Side-chain changes in an antibody Fv designed against a Rieske domain

The target is a Rieske domain-containing protein from Thermodesulfobacteriota.

Target sequence: MPKNIKQKKQKKRKNPDLNRRRLLGGSGKGIWYLALLGIFYPLLRFVNFAIPKKPRKVRVETDIPPGGFYIGADFVVFANAKKVWAVSRTCTHLGCKLAYNETKRELICPCHHSIFSKAGKRLAGPAKLDLPRYKVNKTANKPGYVVII

Starting Fv: VH: EVQLQESGPSLVKPSQTLSLTCSVTGDSITKRSWSWIRKFPGNKLEYMGYILGSGQTFYHPSLKSRISITRDTSKNQYYLQLNSVTTEDTATYYCAREPLDYWGQGTSVTVSS VL: DIVLTQSPATLSVTPGDSVSLSCRASQSIANSLHWYQQKSHESPRLLIKYASTRLSGIPSRFSGSGSGTDFTLSINSVETEDFGMYFCQQVALLPSTFGGGTKLEIK

Every structure and outcome here is a computed prediction, and binding has not been measured.

Step 1. In the light chain, L:S28 grazes target Y70 and I71, while L:L94 lies against A99, Y100, N101 and I108 and shares a backbone hydrogen bond with Y100. (H: and L: mark the Fv chains, target residues have no prefix, and each chain is numbered sequentially.) What do L:S28G and L:L94D do?

Prediction: They are expected to hurt, so the starting design remains the baseline. L:G28 grazes only I71. L:D94 keeps the backbone bond and hydrogen-bonds to N101, but packs against N101 alone. The new bond probably cannot repay the lost nonpolar contact.

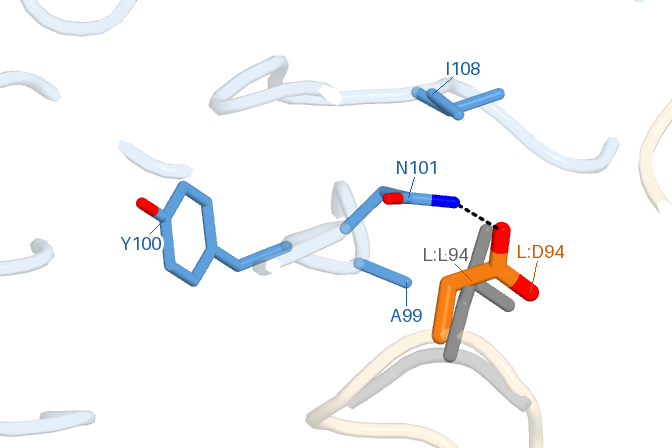
L:L94D beside target A99, Y100, N101 and I108, with the old side chain gray, the new one orange and target residues blue. Throughout, dashed lines are the polar contacts of just the one model drawn; the discussion ignores those that don't recur across predictions.

Step 2. L:L93 rests against F69, I71 and Y100, and L:S96 has no lasting target contact. How do L:L93V and L:S96T fare?

Prediction: The pair is predicted to be advantageous and enters the baseline. L:V93 keeps F69 and I71, and L:T96 still lacks a partner. Elsewhere, H:S33 gains a hydrogen bond to target H113, and L:L94 loses I108. The shorter valine may let the Fv settle differently, although either change could be responsible.

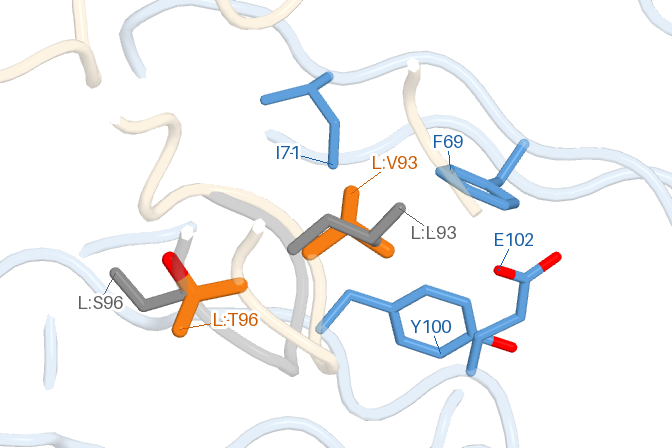
L:L93V and L:S96T with target F69, I71, Y100 and E102.

Step 3. H:L52 leans on target H113, and L:S32 hydrogen-bonds to R89. What follows from H:L52R and L:S32R?

Prediction: This is expected to hurt badly, and the baseline stands. The Fv can no longer be placed reliably. An arginine facing R89 could be repelled, and either long side chain could crowd the interface.

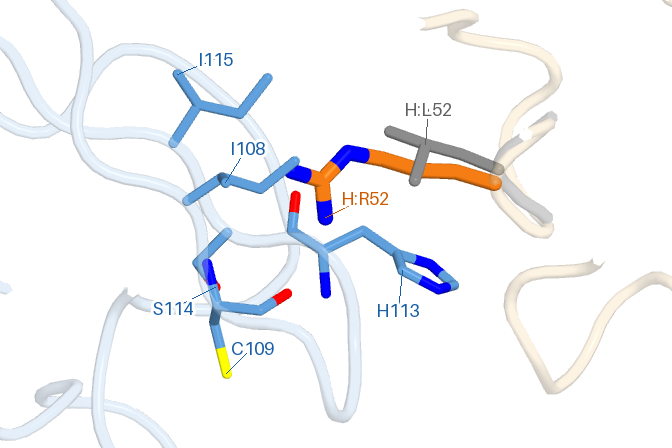
H:L52R, laid onto the baseline pose, with target I108, C109, H113, S114 and I115.

Step 4. L:Q27 lies against F69, and L:I29 brushes I71. What is the effect of L:Q27S with L:I29Y?

Prediction: The changes are predicted to be damaging and are dropped. L:Y29 packs against I71, but L:S27 loses F69, and neighboring L:S28 loses its packing with Y70 and its hydrogen bond to the I71 backbone. The bulky tyrosine may displace this loop, CDR-L1.

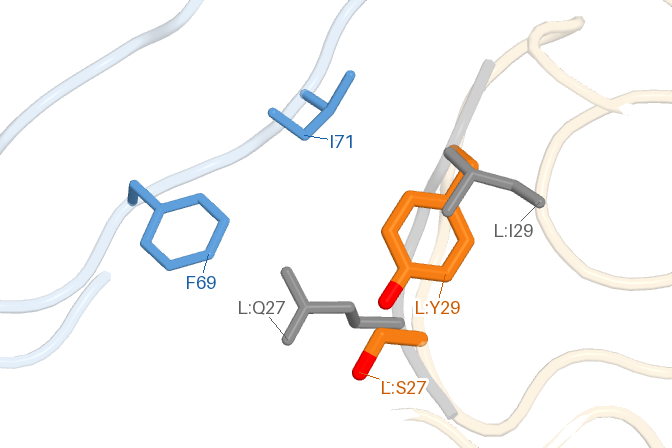
L:I29Y and L:Q27S with target F69 and I71.

Step 5. H:S33 hydrogen-bonds to target H113, and H:L52 rests on the same histidine. What happens with H:S33Y and H:L52Y?

Prediction: The tyrosines are expected to help, and both are carried forward. H:Y33 hydrogen-bonds to the backbone of C109 and H113 and packs against P110, C111 and H113. H:Y52 bonds to the H112 backbone and covers H112 and H113. Nearby, H:Y50 gains a hydrogen bond to H113 and H:Q56 settles against it, while L:A30 loses A73. Tyrosine plausibly suits this patch because its ring supplies broad contact while its hydroxyl reaches exposed backbone, though the credit cannot be divided between the two.

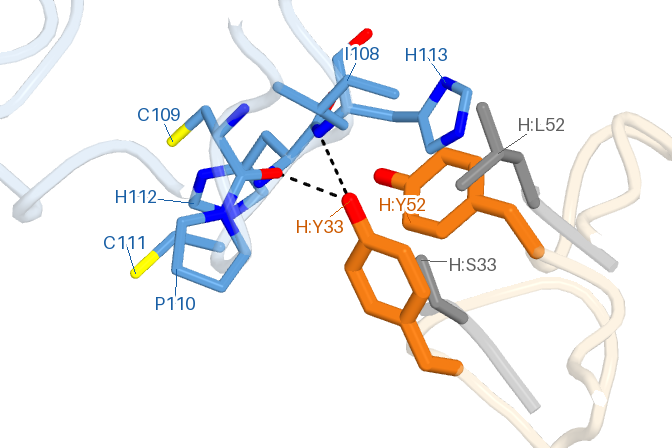
H:S33Y and H:L52Y with target I108 through H113.

Step 6. H:F58 contacts N101, and L:S28 touches Y70 while bonding to the I71 backbone. How does the design respond to H:F58Q and L:S28F?

Prediction: They are predicted to be very damaging, and neither is kept. H:Q58 only skims N101, K104 and I108. L:F28 retains Y70 but loses the hydrogen bond, presumably for want of a hydroxyl. These losses seem to outweigh the regained contacts of L:A30 with A73 and L:L94 with A99.

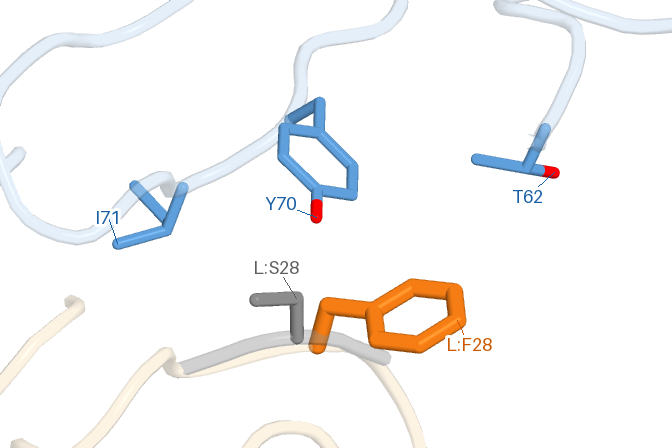
L:S28F with target T62, Y70 and I71.

Step 7. With H:F58 against N101 and L:V93 against F69 and I71, what do H:F58W and L:V93A bring?

Prediction: The pair is expected to hurt, leaving the baseline as it is. H:W58 hydrogen-bonds to N101 and T103, L:I2 reaches F69, and L:P95 reaches E102, but L:A93 holds only F69. Alanine may be too small to cover I71, or tryptophan may carry a cost that the contacts do not reveal.

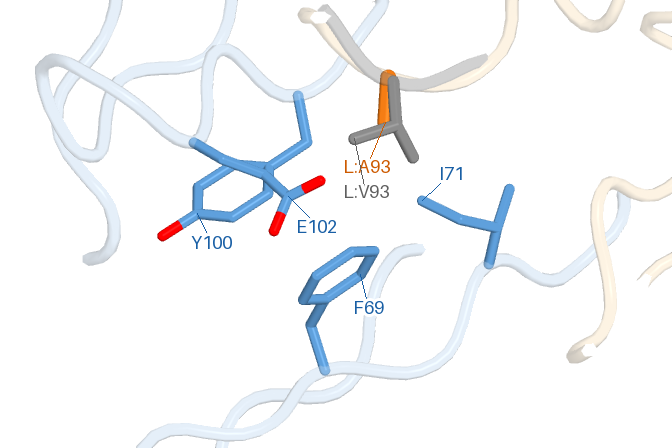
L:V93A with target F69, I71, Y100 and E102.

Step 8. H:Y50 both packs against and hydrogen-bonds to target H113, while L:I29 grazes I71. What about H:Y50L with L:I29Y?

Prediction: This combination is predicted to be damaging and is set aside. H:L50 loses steady contact, and L:Y29 merely brushes I71 and R89, although L:A30 regains A73 and L:L94 regains A99. Losing the ring and hydroxyl at H113 is a likely cost, but L:I29Y, shared with step 4, may contribute.

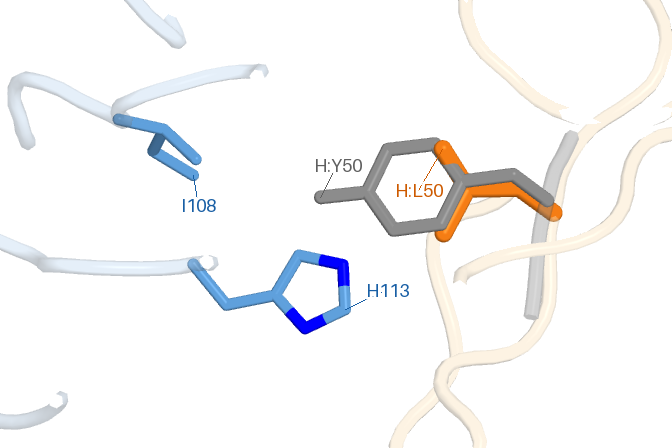
H:Y50L with target I108 and H113.

Step 9. H:Y50 engages target H113, and L:A30 sits against G72. What results from H:Y50D and L:A30L?

Prediction: Together they are expected to hurt severely, so the baseline holds. No dependable arrangement of the complex emerges. Aspartate probably cannot replace the tyrosine's reach and surface, and leucine may not fit where alanine approaches the target backbone.

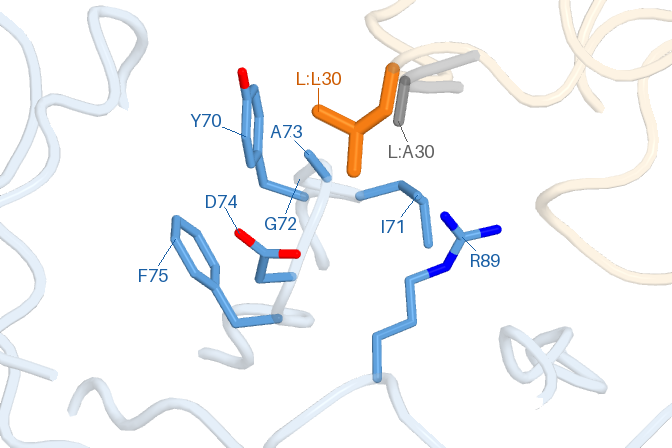
L:A30L, laid onto the baseline pose, with target Y70 through F75 and R89.

Step 10. Neither H:I29 nor L:N31 touches the target consistently. What do H:I29D and L:N31S do?

Prediction: They are expected to help and join the baseline. Neither new residue makes steady contact, but H:K31 now rests against target H112. An adjustment of the CDR-H1 loop is one possibility, as direct contacts at the changed positions offer no explanation.

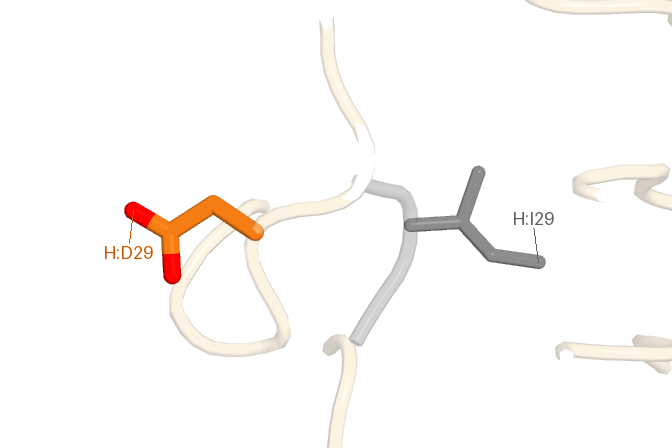
H:I29D, with the earlier Fv laid onto the variant's pose and no target residue near enough to draw.

Step 11. H:Y50 packs against and bonds to target H113, and H:Y52 covers H112 and H113 while bonding to the H112 backbone. How do H:Y50R and H:Y52R fare?

Prediction: The arginines are predicted to be highly damaging and are discarded. The position of the Fv becomes uncertain, as in step 3, which also puts arginine at H:52. Two flexible, positively charged neighbors are probably poor substitutes for rings around these histidines.

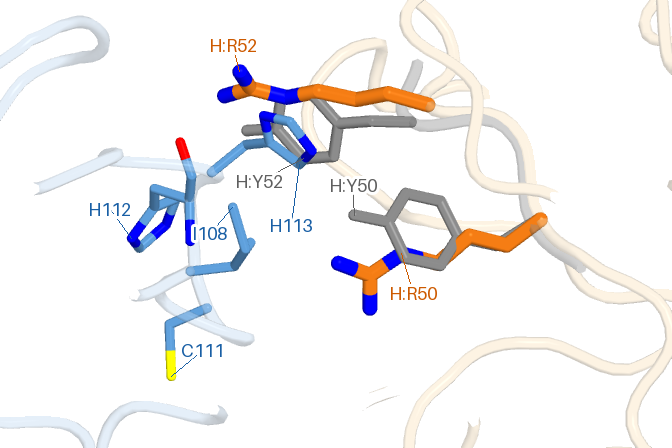
H:Y50R and H:Y52R, laid onto the baseline pose, with target I108, C111, H112 and H113.

Step 12. H:Q56 touches target H113, and L:Q27 touches F69. What comes of H:Q56N and L:Q27I?

Prediction: Both together are predicted to be tolerated, with no clear gain, so the baseline keeps its glutamines. H:N56 still meets H113 and L:I27 still meets F69, suggesting that these contacts do not demand one particular side chain.

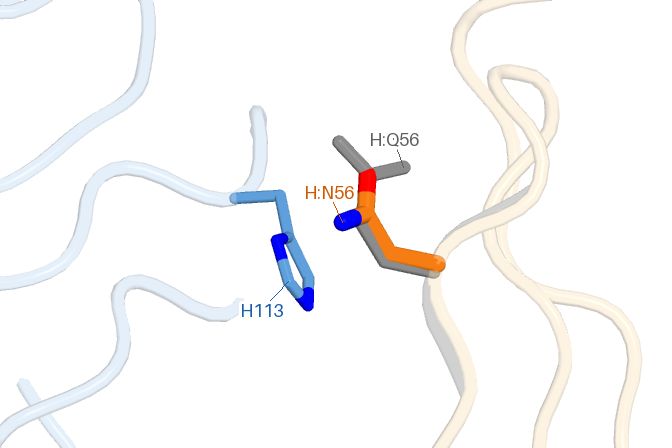
H:Q56N with target H113.

Step 13. H:Y52 engages target H112 and H113, while L:A92 lies against I71 and shares a backbone hydrogen bond with Y100. What happens with H:Y52N and L:A92D?

Prediction: They are expected to hurt greatly and are not retained. The Fv adopts a different pose, with H:N52 just reaching Y70 and L:D92 grazing G67 and N80. A charge beside nonpolar I71, the loss of a ring at the histidines, or both may disfavor the earlier arrangement.

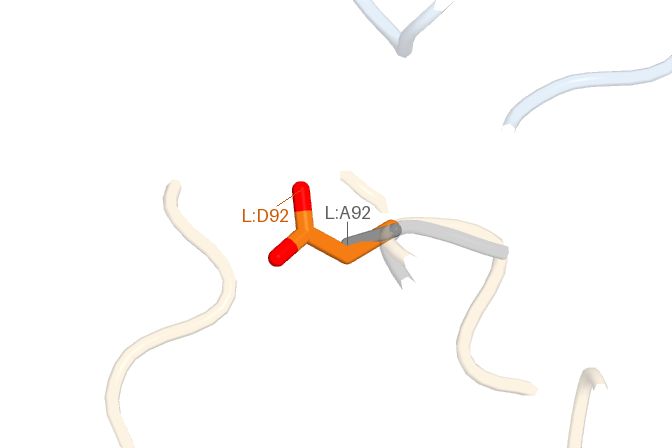
L:A92D, with the earlier Fv laid onto the variant's pose and no target residue near enough to draw.

Step 14. L:S28 contacts Y70 and bonds to the I71 backbone, and L:V91 lightly touches A99. What is the effect of L:S28D with L:V91Y?

Prediction: The pair is predicted to be strongly damaging, and the baseline is unchanged. The modelled complex is too uncertain to assign contacts. Aspartate cannot donate a hydrogen bond as the serine hydroxyl can, and tyrosine may overfill the space near A99.

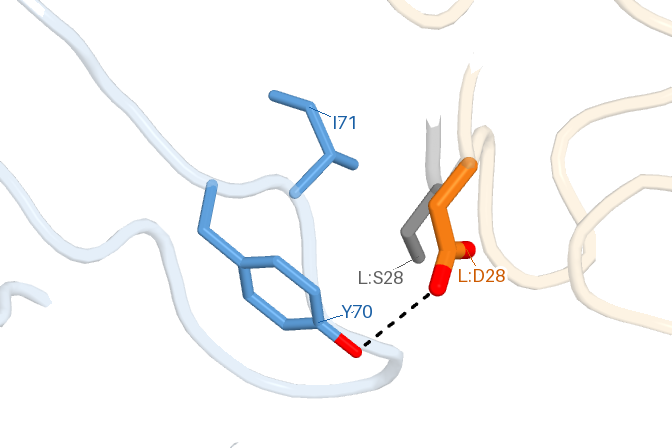
L:S28D with target Y70 and I71.

Step 15. L:V93 covers F69 and I71, and L:L94 touches N101 while pairing its backbone with that of Y100. What follows from L:V93D and L:L94Q?

Prediction: These changes are expected to hurt substantially and are left out. No trustworthy placement is found. In line with step 1, polar side chains seem ill suited to this stretch of CDR-L3, particularly a charge facing F69 and I71.

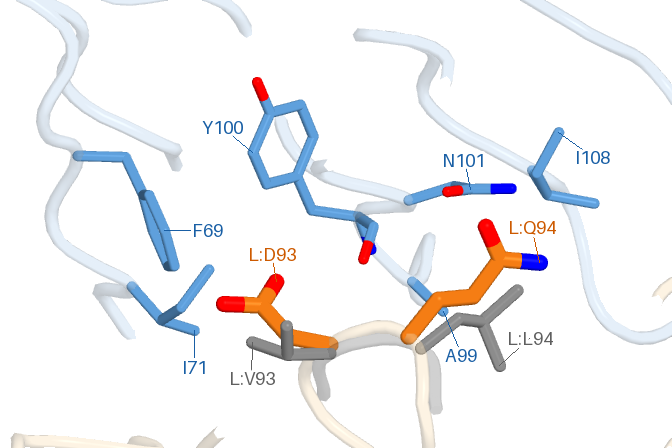
L:V93D and L:L94Q, laid onto the baseline pose, with target F69, I71, A99, Y100, N101 and I108.

The best design overall is the baseline from step 10, carrying H:I29D, H:S33Y, H:L52Y, L:N31S, L:L93V and L:S96T. It is predicted to be far better than the start, and its interface is modelled with confidence.

Final Fv: VH: EVQLQESGPSLVKPSQTLSLTCSVTGDSDTKRYWSWIRKFPGNKLEYMGYIYGSGQTFYHPSLKSRISITRDTSKNQYYLQLNSVTTEDTATYYCAREPLDYWGQGTSVTVSS VL: DIVLTQSPATLSVTPGDSVSLSCRASQSIASSLHWYQQKSHESPRLLIKYASTRLSGIPSRFSGSGSGTDFTLSINSVETEDFGMYFCQQVAVLPTTFGGGTKLEIK

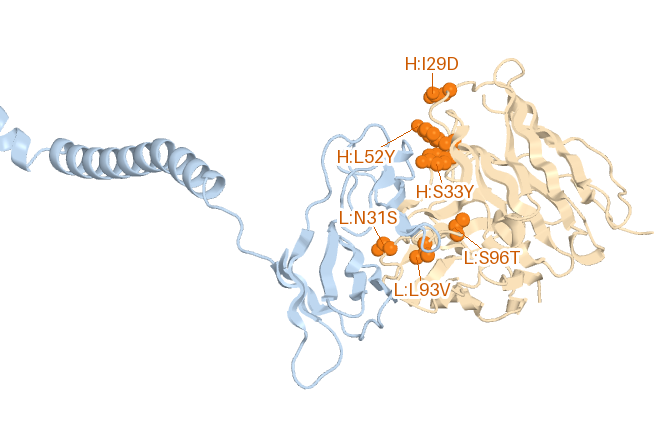
The whole final complex, with the target pale blue, the Fv pale orange and side chains that differ from the start as orange spheres.

What does this target want from a binder? Because every change comes paired with another, preferences at single positions are inferences. On the heavy chain, the predictions favor tyrosines at H:33, H:50 and H:52, offering rings and hydrogen bonds to target C109 through H113, with phenylalanine at H:58 against N101. On the light chain, they favor modest nonpolar side chains: L:A92 against I71, L:V93 against F69 and I71, and L:L94 beside N101, with the backbones of L:A92 and L:L94 bonded to Y100. Small residues complete the interface, with L:S28 bonding to the I71 backbone, L:A30 against G72 and L:S32 bonding to R89. H:56 and L:27 allow some variation.

The predictions argue against charged replacements at H:50, H:52, L:32 and L:92 through L:94, against giving up the serine at L:28, and against extra bulk at L:29, L:30 or L:91.